The target is peptidyl-prolyl cis-trans isomerase C, an enzyme that speeds rotation about the peptide bond preceding proline.

Target sequence: MAKTAAAMHILVKEEKLALDLLEQLKNGGDFEKLAKKHSTCPSGKKGGHLGEFKQGQMVPAFDKVVFSCPELEPTGPLHTQFGYHIIKVLYRK

The binder is an antibody Fv, numbered sequentially along each chain.

Starting design: VH: QITLKESGPTLVKPTQTLTLTCTFSGFSLSNPDNFLSWIRQPPGKALEWLALITSTDENLNNPSLKSRLTVTKDTSKNQVVLTMTNMDPVDTATYYCARQEDLFNFDYWGQGTLVTVSS VL: DIQMTQSPSSLSTSVGDRVTITCRASQGIADGVAWYQQKPGKAPKLLIYIDDKLQSGVASRFSGSGSGTDFTFTISSLQPEDVATYFCQQISGFWSTFGQGTKLEIK

Co-folded model of the target and the binder:
């Protein structure tokens, strides 16, 4: 059972922008560049990388997606109290 | 000018419920760009984050304290209320409210209020 | 839970000296580290955020650096008004934890 993941995310305030970014990512867009340009999360300054974290370190809705979505596929938008997330899980272990 | 101020009792007895109010100005929690947190600091010890209040009806409480914490807000009065049940002497601390415009960076703080829990 | 360990826990040095304080995280930090100054009886004041960015209105003698698990806060030339306790804060996900603090005094 996986208890650790490495992931990236982009956090934006508007769903319309999140959907647009997700479409760009599915068409080969650069996750790191889009995160640096658009993300409102501090990790955006580092290309959206969250590093490695254990299950339970993130808010519950975020954790649920990270530990269930397909690896390496941009997933979202996930709505939380912080806005709309696009998530890309790099690996789980 | 952004300001925050904590108010409430400075002395509570063990088992009592603490209620603190943060009154702020210069920003609004109706704006989804603004976040407010409650943070405490026991004398001589590290800061401990307690709760995050957003523009939505969903708040985030420190998991270690979540059953004891309730946060409510009144956006028309620019007030956030922290309620903490079953107080214990280990909860003696200075309680702060602080604003975040960027997630996780507390750029404006109230002056804090010392709450002593003692019989 | 990410623990932040500061060193030293206290430091006594002279006006004009270079001061270095470190924080080590128990695991890598993605969203960055912030540094706060706290004077006795006062609320913390944000100095540095996202590892190395200087908050508006903060003197340029304060700086930060680091990545991964190792982070450094520097005062290039200590001034009398810099006597305070300094804290690091990790920012990872939506939770925050703080270092235990470093008390800085002047000899």

The site on the target combines nonpolar residues, including Pro42, Leu50, Phe53, Met58, Val59 and Phe82, with polar Ser43, Gln57 and Gln81 and positively charged Lys13, Lys45 and Lys46. At the start, heavy Phe35, Leu52 and Leu103 and light Phe94 gather around target Phe82. Heavy Asp33 forms a salt bridge with target Lys13, as light Asp51 does with target Lys46.

All structures and outcomes here are computed predictions, and none has been confirmed by experiment. Each design is built from and compared with the template, meaning the best design so far.

## Design 1: light Q27Y and A30D

With light Q27Y and A30D, predicted binding comes out about equal to the template's. In CDR-L1, position 27 trades a hydrogen bond to target Gln57 for packing against Glu52, while position 30 shifts from target Leu50 to Lys46. Light Asp31 and Trp95 also lose hydrogen bonds. Gains and losses may cancel, and neither edit is kept.

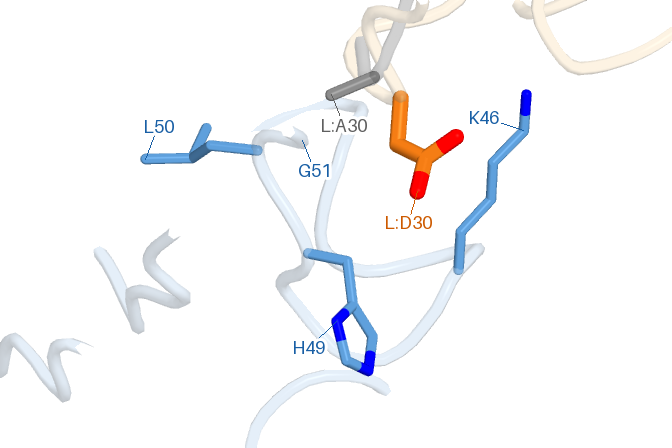
Light A30D is shown with the old side chain in gray, the new one in orange, and target Lys46, His49, Leu50 and Gly51 in blue. Dashes in these pictures mark polar contacts in a single prediction; the discussion ignores those that don't recur across predictions.

## Design 2: heavy F35Y and light W95P

Summary for heavy F35Y with light W95P: a neutral change in predicted binding. Heavy Tyr35 stays against target Phe82 and adds a hydrogen bond to Lys13, which loses its salt bridge with heavy Asp33. Light Pro95 gives up the tryptophan's contacts with target Gln57 and Met58, but light Phe94 gains a backbone hydrogen bond to that glutamine, perhaps compensating. The template stays.

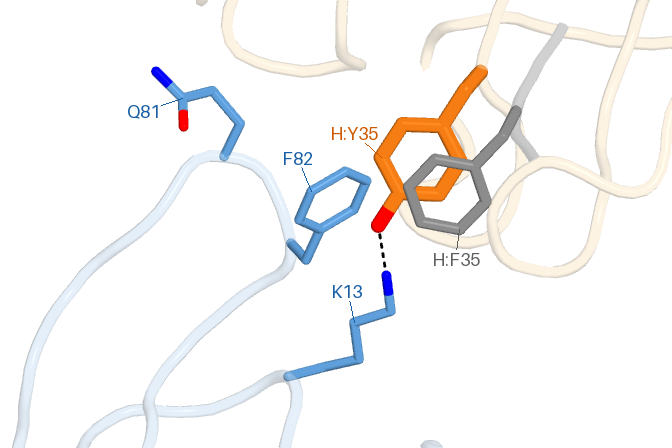
Heavy F35Y is shown with target Lys13, Gln81 and Phe82.

## Design 3: heavy T56Y

As for heavy T56Y, the binder is predicted to bind about as well as before. The CDR-H2 tyrosine rests against target Gln81 as the threonine does, while light Asp31 and Trp95 lose their hydrogen bonds. The larger ring finds no new partner, and the edit is set aside.

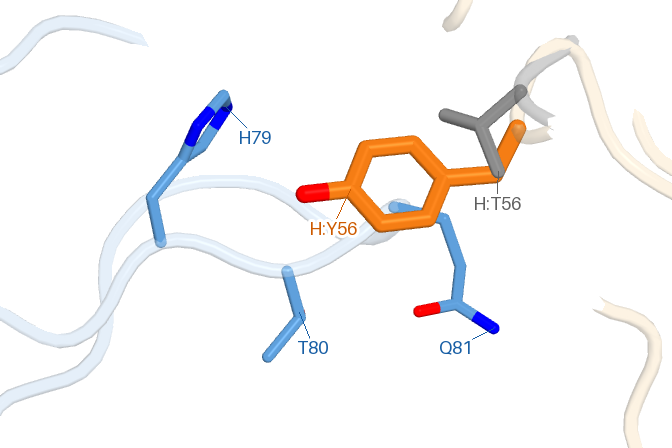
Heavy T56Y is shown near target His79, Thr80 and Gln81, with the old binder laid onto the new pose.

## Design 4: light S92L

The binder carrying light S92L outperforms the template in predicted binding. Serine at this CDR-L3 position has no steady partner, whereas leucine lightly brushes target Leu50, Glu52, Phe53, Gln57 and Met58. Heavy Glu58 also comes to rest against target Gln81. The leucine's contacts are faint, but it plausibly fills a partly nonpolar space that serine leaves open. This design becomes the template.

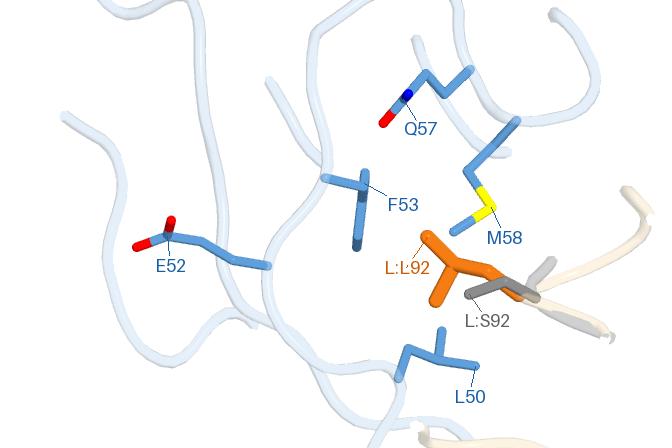
Light S92L is shown with target Leu50, Glu52, Phe53, Gln57 and Met58.

## Design 5: light D31K

With light D31K, predicted binding comes out weaker than the template's. The CDR-L1 aspartate lies against target Ser43, but the lysine variant cannot be placed reliably, so its contacts are unknown. A positive charge may be unwelcome beside the target helix bearing Lys45 and Lys46. The edit is dropped.

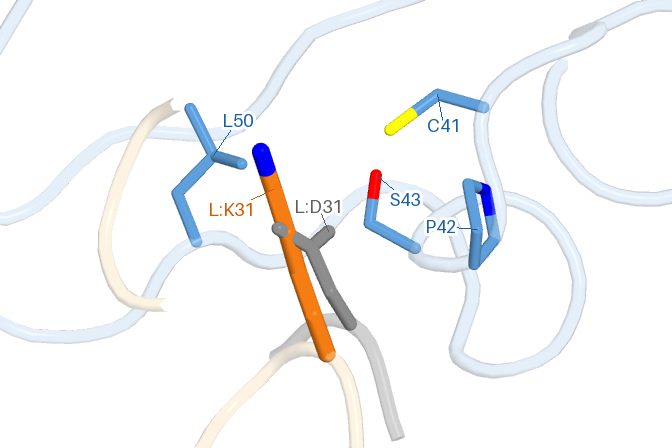
Light D31K is shown with target Cys41, Pro42, Ser43 and Leu50.

## Design 6: light D31Q

Summary for light D31Q: a neutral change in modelled binding. Glutamine leans on target Leu50 instead of Ser43, and light Ala30 picks up target His49. The negative charge seems dispensable here, which suggests that lysine's trouble goes beyond the loss of aspartate. The template keeps light Asp31.

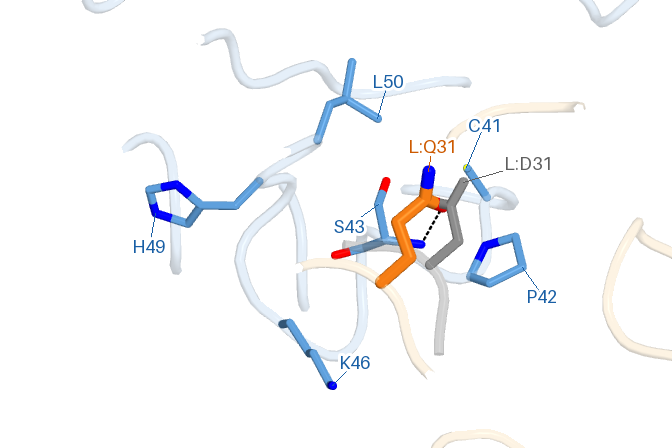
Light D31Q is shown with target Cys41, Pro42, Ser43, Lys46, His49 and Leu50.

## Design 7: light D51E

As for light D51E, the binder is expected to bind about as well as before. Both acids form a salt bridge from CDR-L2 to target Lys46. The flexible lysine probably accommodates either length, leaving glutamate's extra reach with little to offer. The aspartate stays.

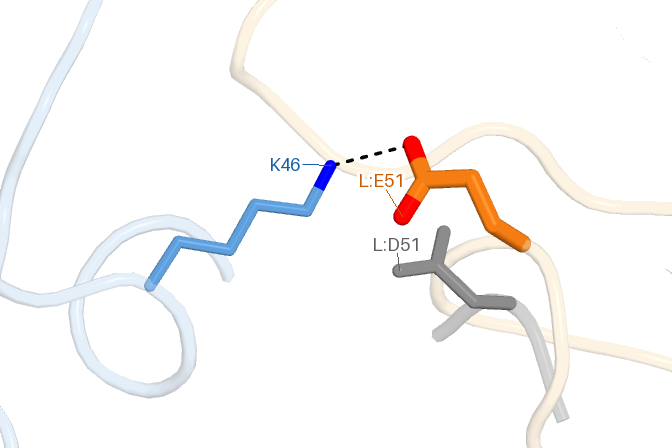
Light D51E is shown with target Lys46.

## Design 8: heavy E58I

The binder carrying heavy E58I falls far below the template in predicted binding. The CDR-H2 glutamate sits against target Gln81, and with isoleucine no dependable arrangement of the complex emerges. A branched, nonpolar side chain may suit this polar neighbor poorly, though that contact hardly explains so large a loss. The edit is dropped.

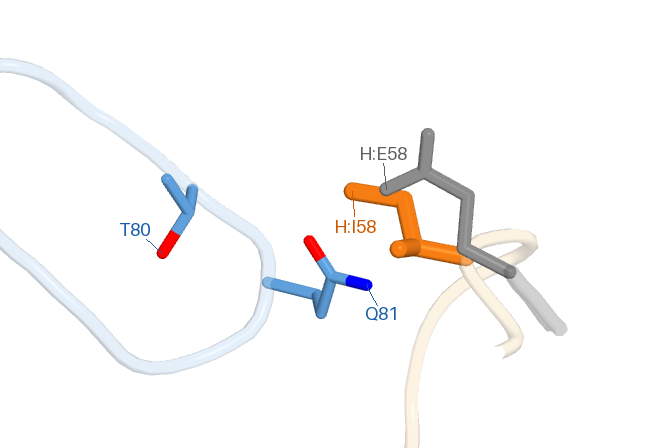
Heavy E58I is shown near target Thr80 and Gln81, with the variant laid onto the template's pose.

## Design 9: light D31Y

With light D31Y, computed binding comes out level with the template's. Tyrosine keeps the contact with target Ser43 and extends to Cys41 and Leu50. However, heavy Glu58 leaves target Gln81, and light Phe94 leaves target His85. These losses may offset the broader local packing, and the template is unchanged.

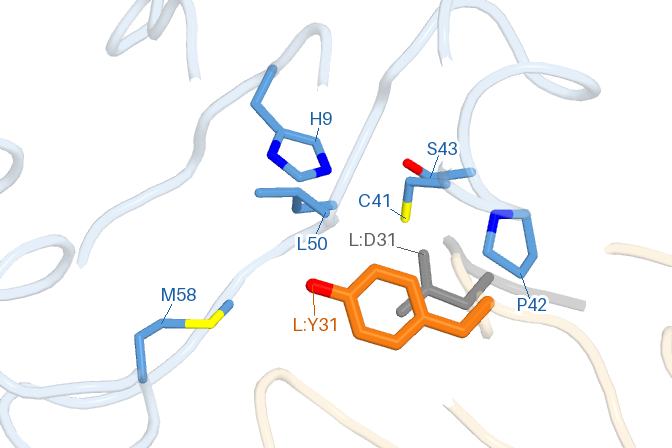
Light D31Y is shown with target His9, Cys41, Pro42, Ser43, Leu50 and Met58.

## Design 10: heavy D33S and F104Y

Summary for heavy D33S with F104Y: a predicted improvement. In CDR-H1, Ser33 only grazes target Lys13, giving up the aspartate's salt bridge. In CDR-H3, Tyr104 covers target Pro42 as phenylalanine does. Light Phe94 also gains target His9. These contacts do not clearly explain the gain, and neither edit can be credited alone. Both enter the template.

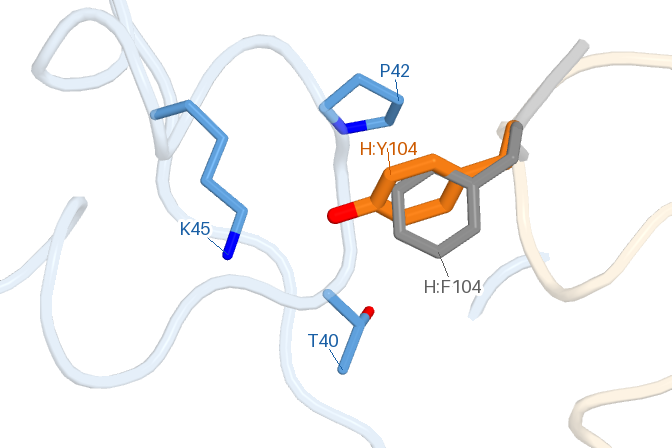
Heavy F104Y is shown with target Thr40, Pro42 and Lys45.

## Design 11: heavy L103F

As for heavy L103F, the binder ends up with worse predicted binding. The CDR-H3 leucine contacts target Cys41 and Phe82, while phenylalanine keeps Phe82 and exchanges Cys41 for Leu11 and Pro42. Heavy Thr54 shifts from target Gln81 to Phe82, and heavy Tyr104 gains packing and a hydrogen bond with target Lys45. Despite the added contacts, the rigid ring may disturb a fit that suits leucine. The leucine stays.

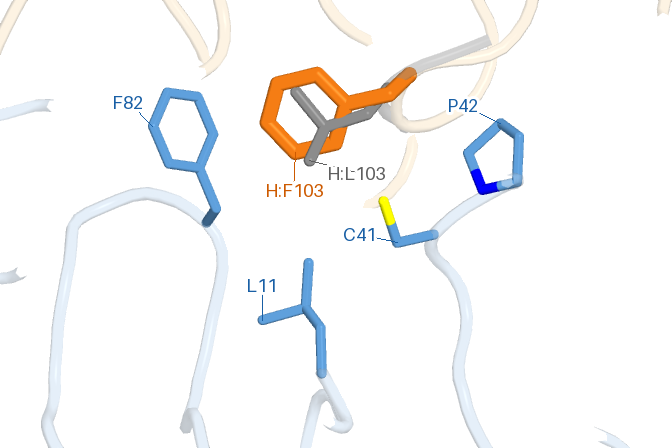
Heavy L103F is shown with target Leu11, Cys41, Pro42 and Phe82.

## Design 12: light G32S

The binder carrying light G32S matches the template in predicted binding. The CDR-L1 glycine just reaches target Lys46, and serine adds only a glancing contact with Pro42. Heavy Thr54 slips off target Gln81. There appears to be room for a small side chain but no reward for it, so the glycine remains.

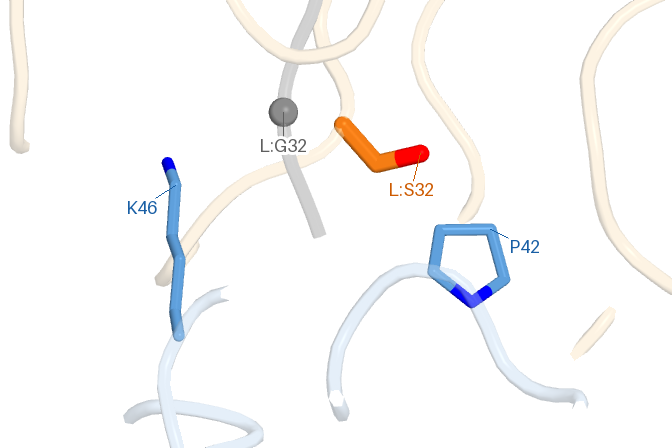
Light G32S is shown with target Pro42 and Lys46.

## Design 13: heavy Y104F and light F94I

With heavy Y104F and light F94I, predicted binding comes out far weaker than the template's. In the template, heavy Tyr104 meets target Pro42, and light Phe94 nestles among target His9, Val59, Phe62, Phe82 and His85. The variant's placement is too uncertain to assign contacts. Earlier templates tolerate heavy Phe104, so removing the light-chain ring from its aromatic pocket is the likelier cause, although no design isolates that edit. Neither is kept.

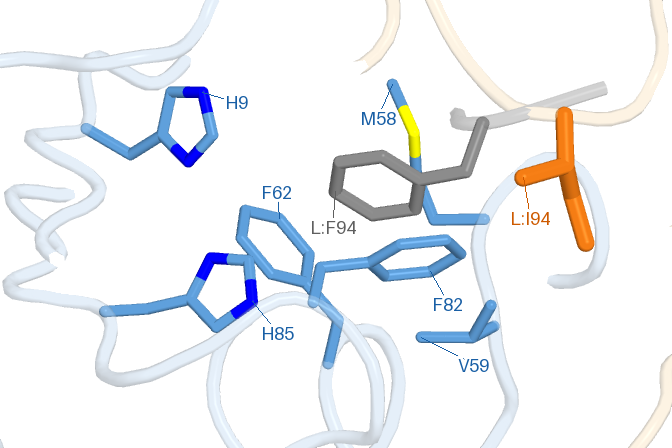
Light F94I is shown with target His9, Met58, Val59, Phe62, Phe82 and His85.

## Design 14: heavy D102Q

Summary for heavy D102Q: a large predicted setback. The CDR-H3 aspartate forms a salt bridge with target Lys13 and lies against Thr40, while the variant yields no trustworthy pose. Neutral glutamine cannot preserve the charge pair, which may matter especially now that heavy position 33 is no longer acidic. The aspartate is retained.

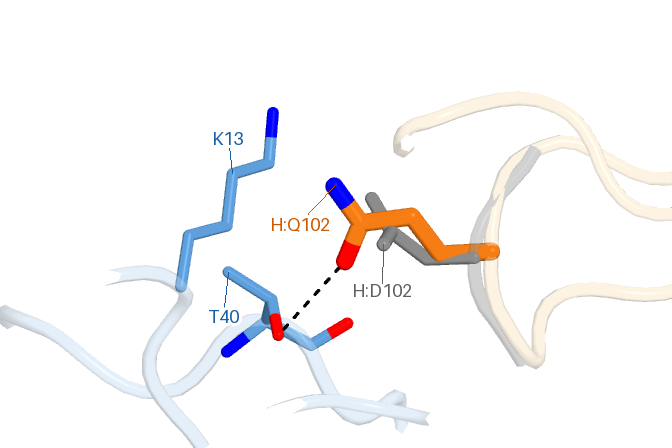
Heavy D102Q is shown with target Lys13 and Thr40.

## Design 15: light D31Q

As for light D31Q on the current template, the binder ends up with better predicted binding. The aspartate now only skims target Ser43, His49 and Leu50, whereas glutamine settles against Leu50. The same edit is neutral in design 6, which lacks heavy D33S and F104Y. With the aspartate less engaged, replacing it may now cost less while offering the same packing. The edit is carried forward.

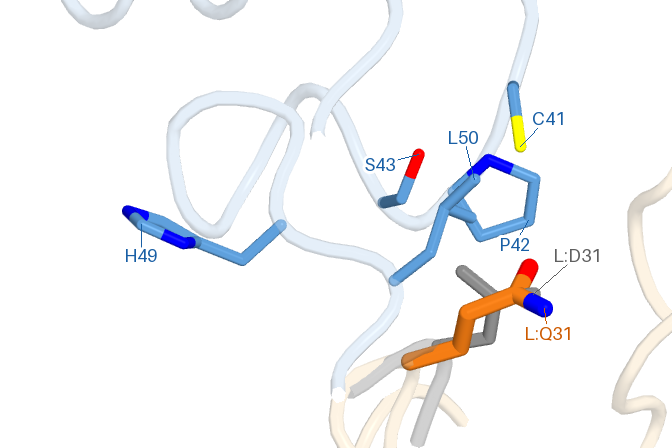
Light D31Q is shown with target Cys41, Pro42, Ser43, His49 and Leu50.

## Design 16: heavy Y104I

The binder carrying heavy Y104I greatly underperforms the template in predicted binding. Tyrosine packs against target Pro42, which isoleucine scarcely reaches. Light Trp95 regains a hydrogen bond to the backbone of target Gln57 without making up the loss. Aromatic faces pair well with proline rings, and a shorter, branched side chain probably cannot substitute. The tyrosine stays.

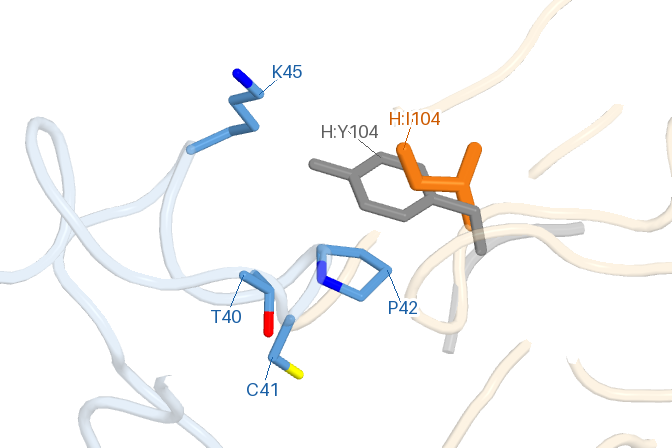
Heavy Y104I is shown with target Thr40, Cys41, Pro42 and Lys45.

## Overall result

The best is design 15, which carries heavy D33S and F104Y with light D31Q and S92L. Its interface is modelled with confidence, and its predicted binding is far better than the starting design's.

Final design: VH: QITLKESGPTLVKPTQTLTLTCTFSGFSLSNPSNFLSWIRQPPGKALEWLALITSTDENLNNPSLKSRLTVTKDTSKNQVVLTMTNMDPVDTATYYCARQEDLYNFDYWGQGTLVTVSS VL: DIQMTQSPSSLSTSVGDRVTITCRASQGIAQGVAWYQQKPGKAPKLLIYIDDKLQSGVASRFSGSGSGTDFTFTISSLQPEDVATYFCQQILGFWSTFGQGTKLEIK

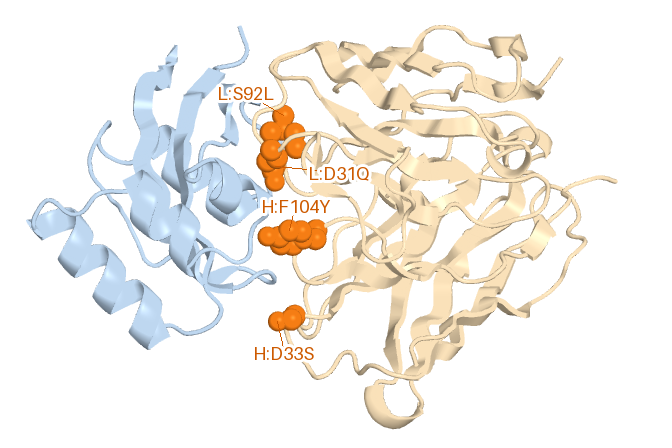
The whole final complex is shown with the target in pale blue, the binder in pale orange, and side chains that differ from the start as orange spheres.

## What the target wants

The predictions favor a nonpolar center with closely fitted side chains: an aromatic ring at heavy 104 against target Pro42, leucine at heavy 103 against target Cys41 and Phe82, and leucine at light 92 beside target Phe53. They probably also favor phenylalanine at light 94, among target Met58, Val59, Phe82 and His85.

Around that center, they favor aspartate at heavy 102 opposite target Lys13 and glutamate at heavy 58, and they accept either acid at light 51 opposite target Lys46. Glutamine at light 31, against target Leu50, helps once heavy Ser33 and Tyr104 are present.

They argue against lysine at light 31, isoleucine at heavy 58 or 104, glutamine in place of the acid at heavy 102, phenylalanine at heavy 103 and, less certainly, isoleucine at light 94.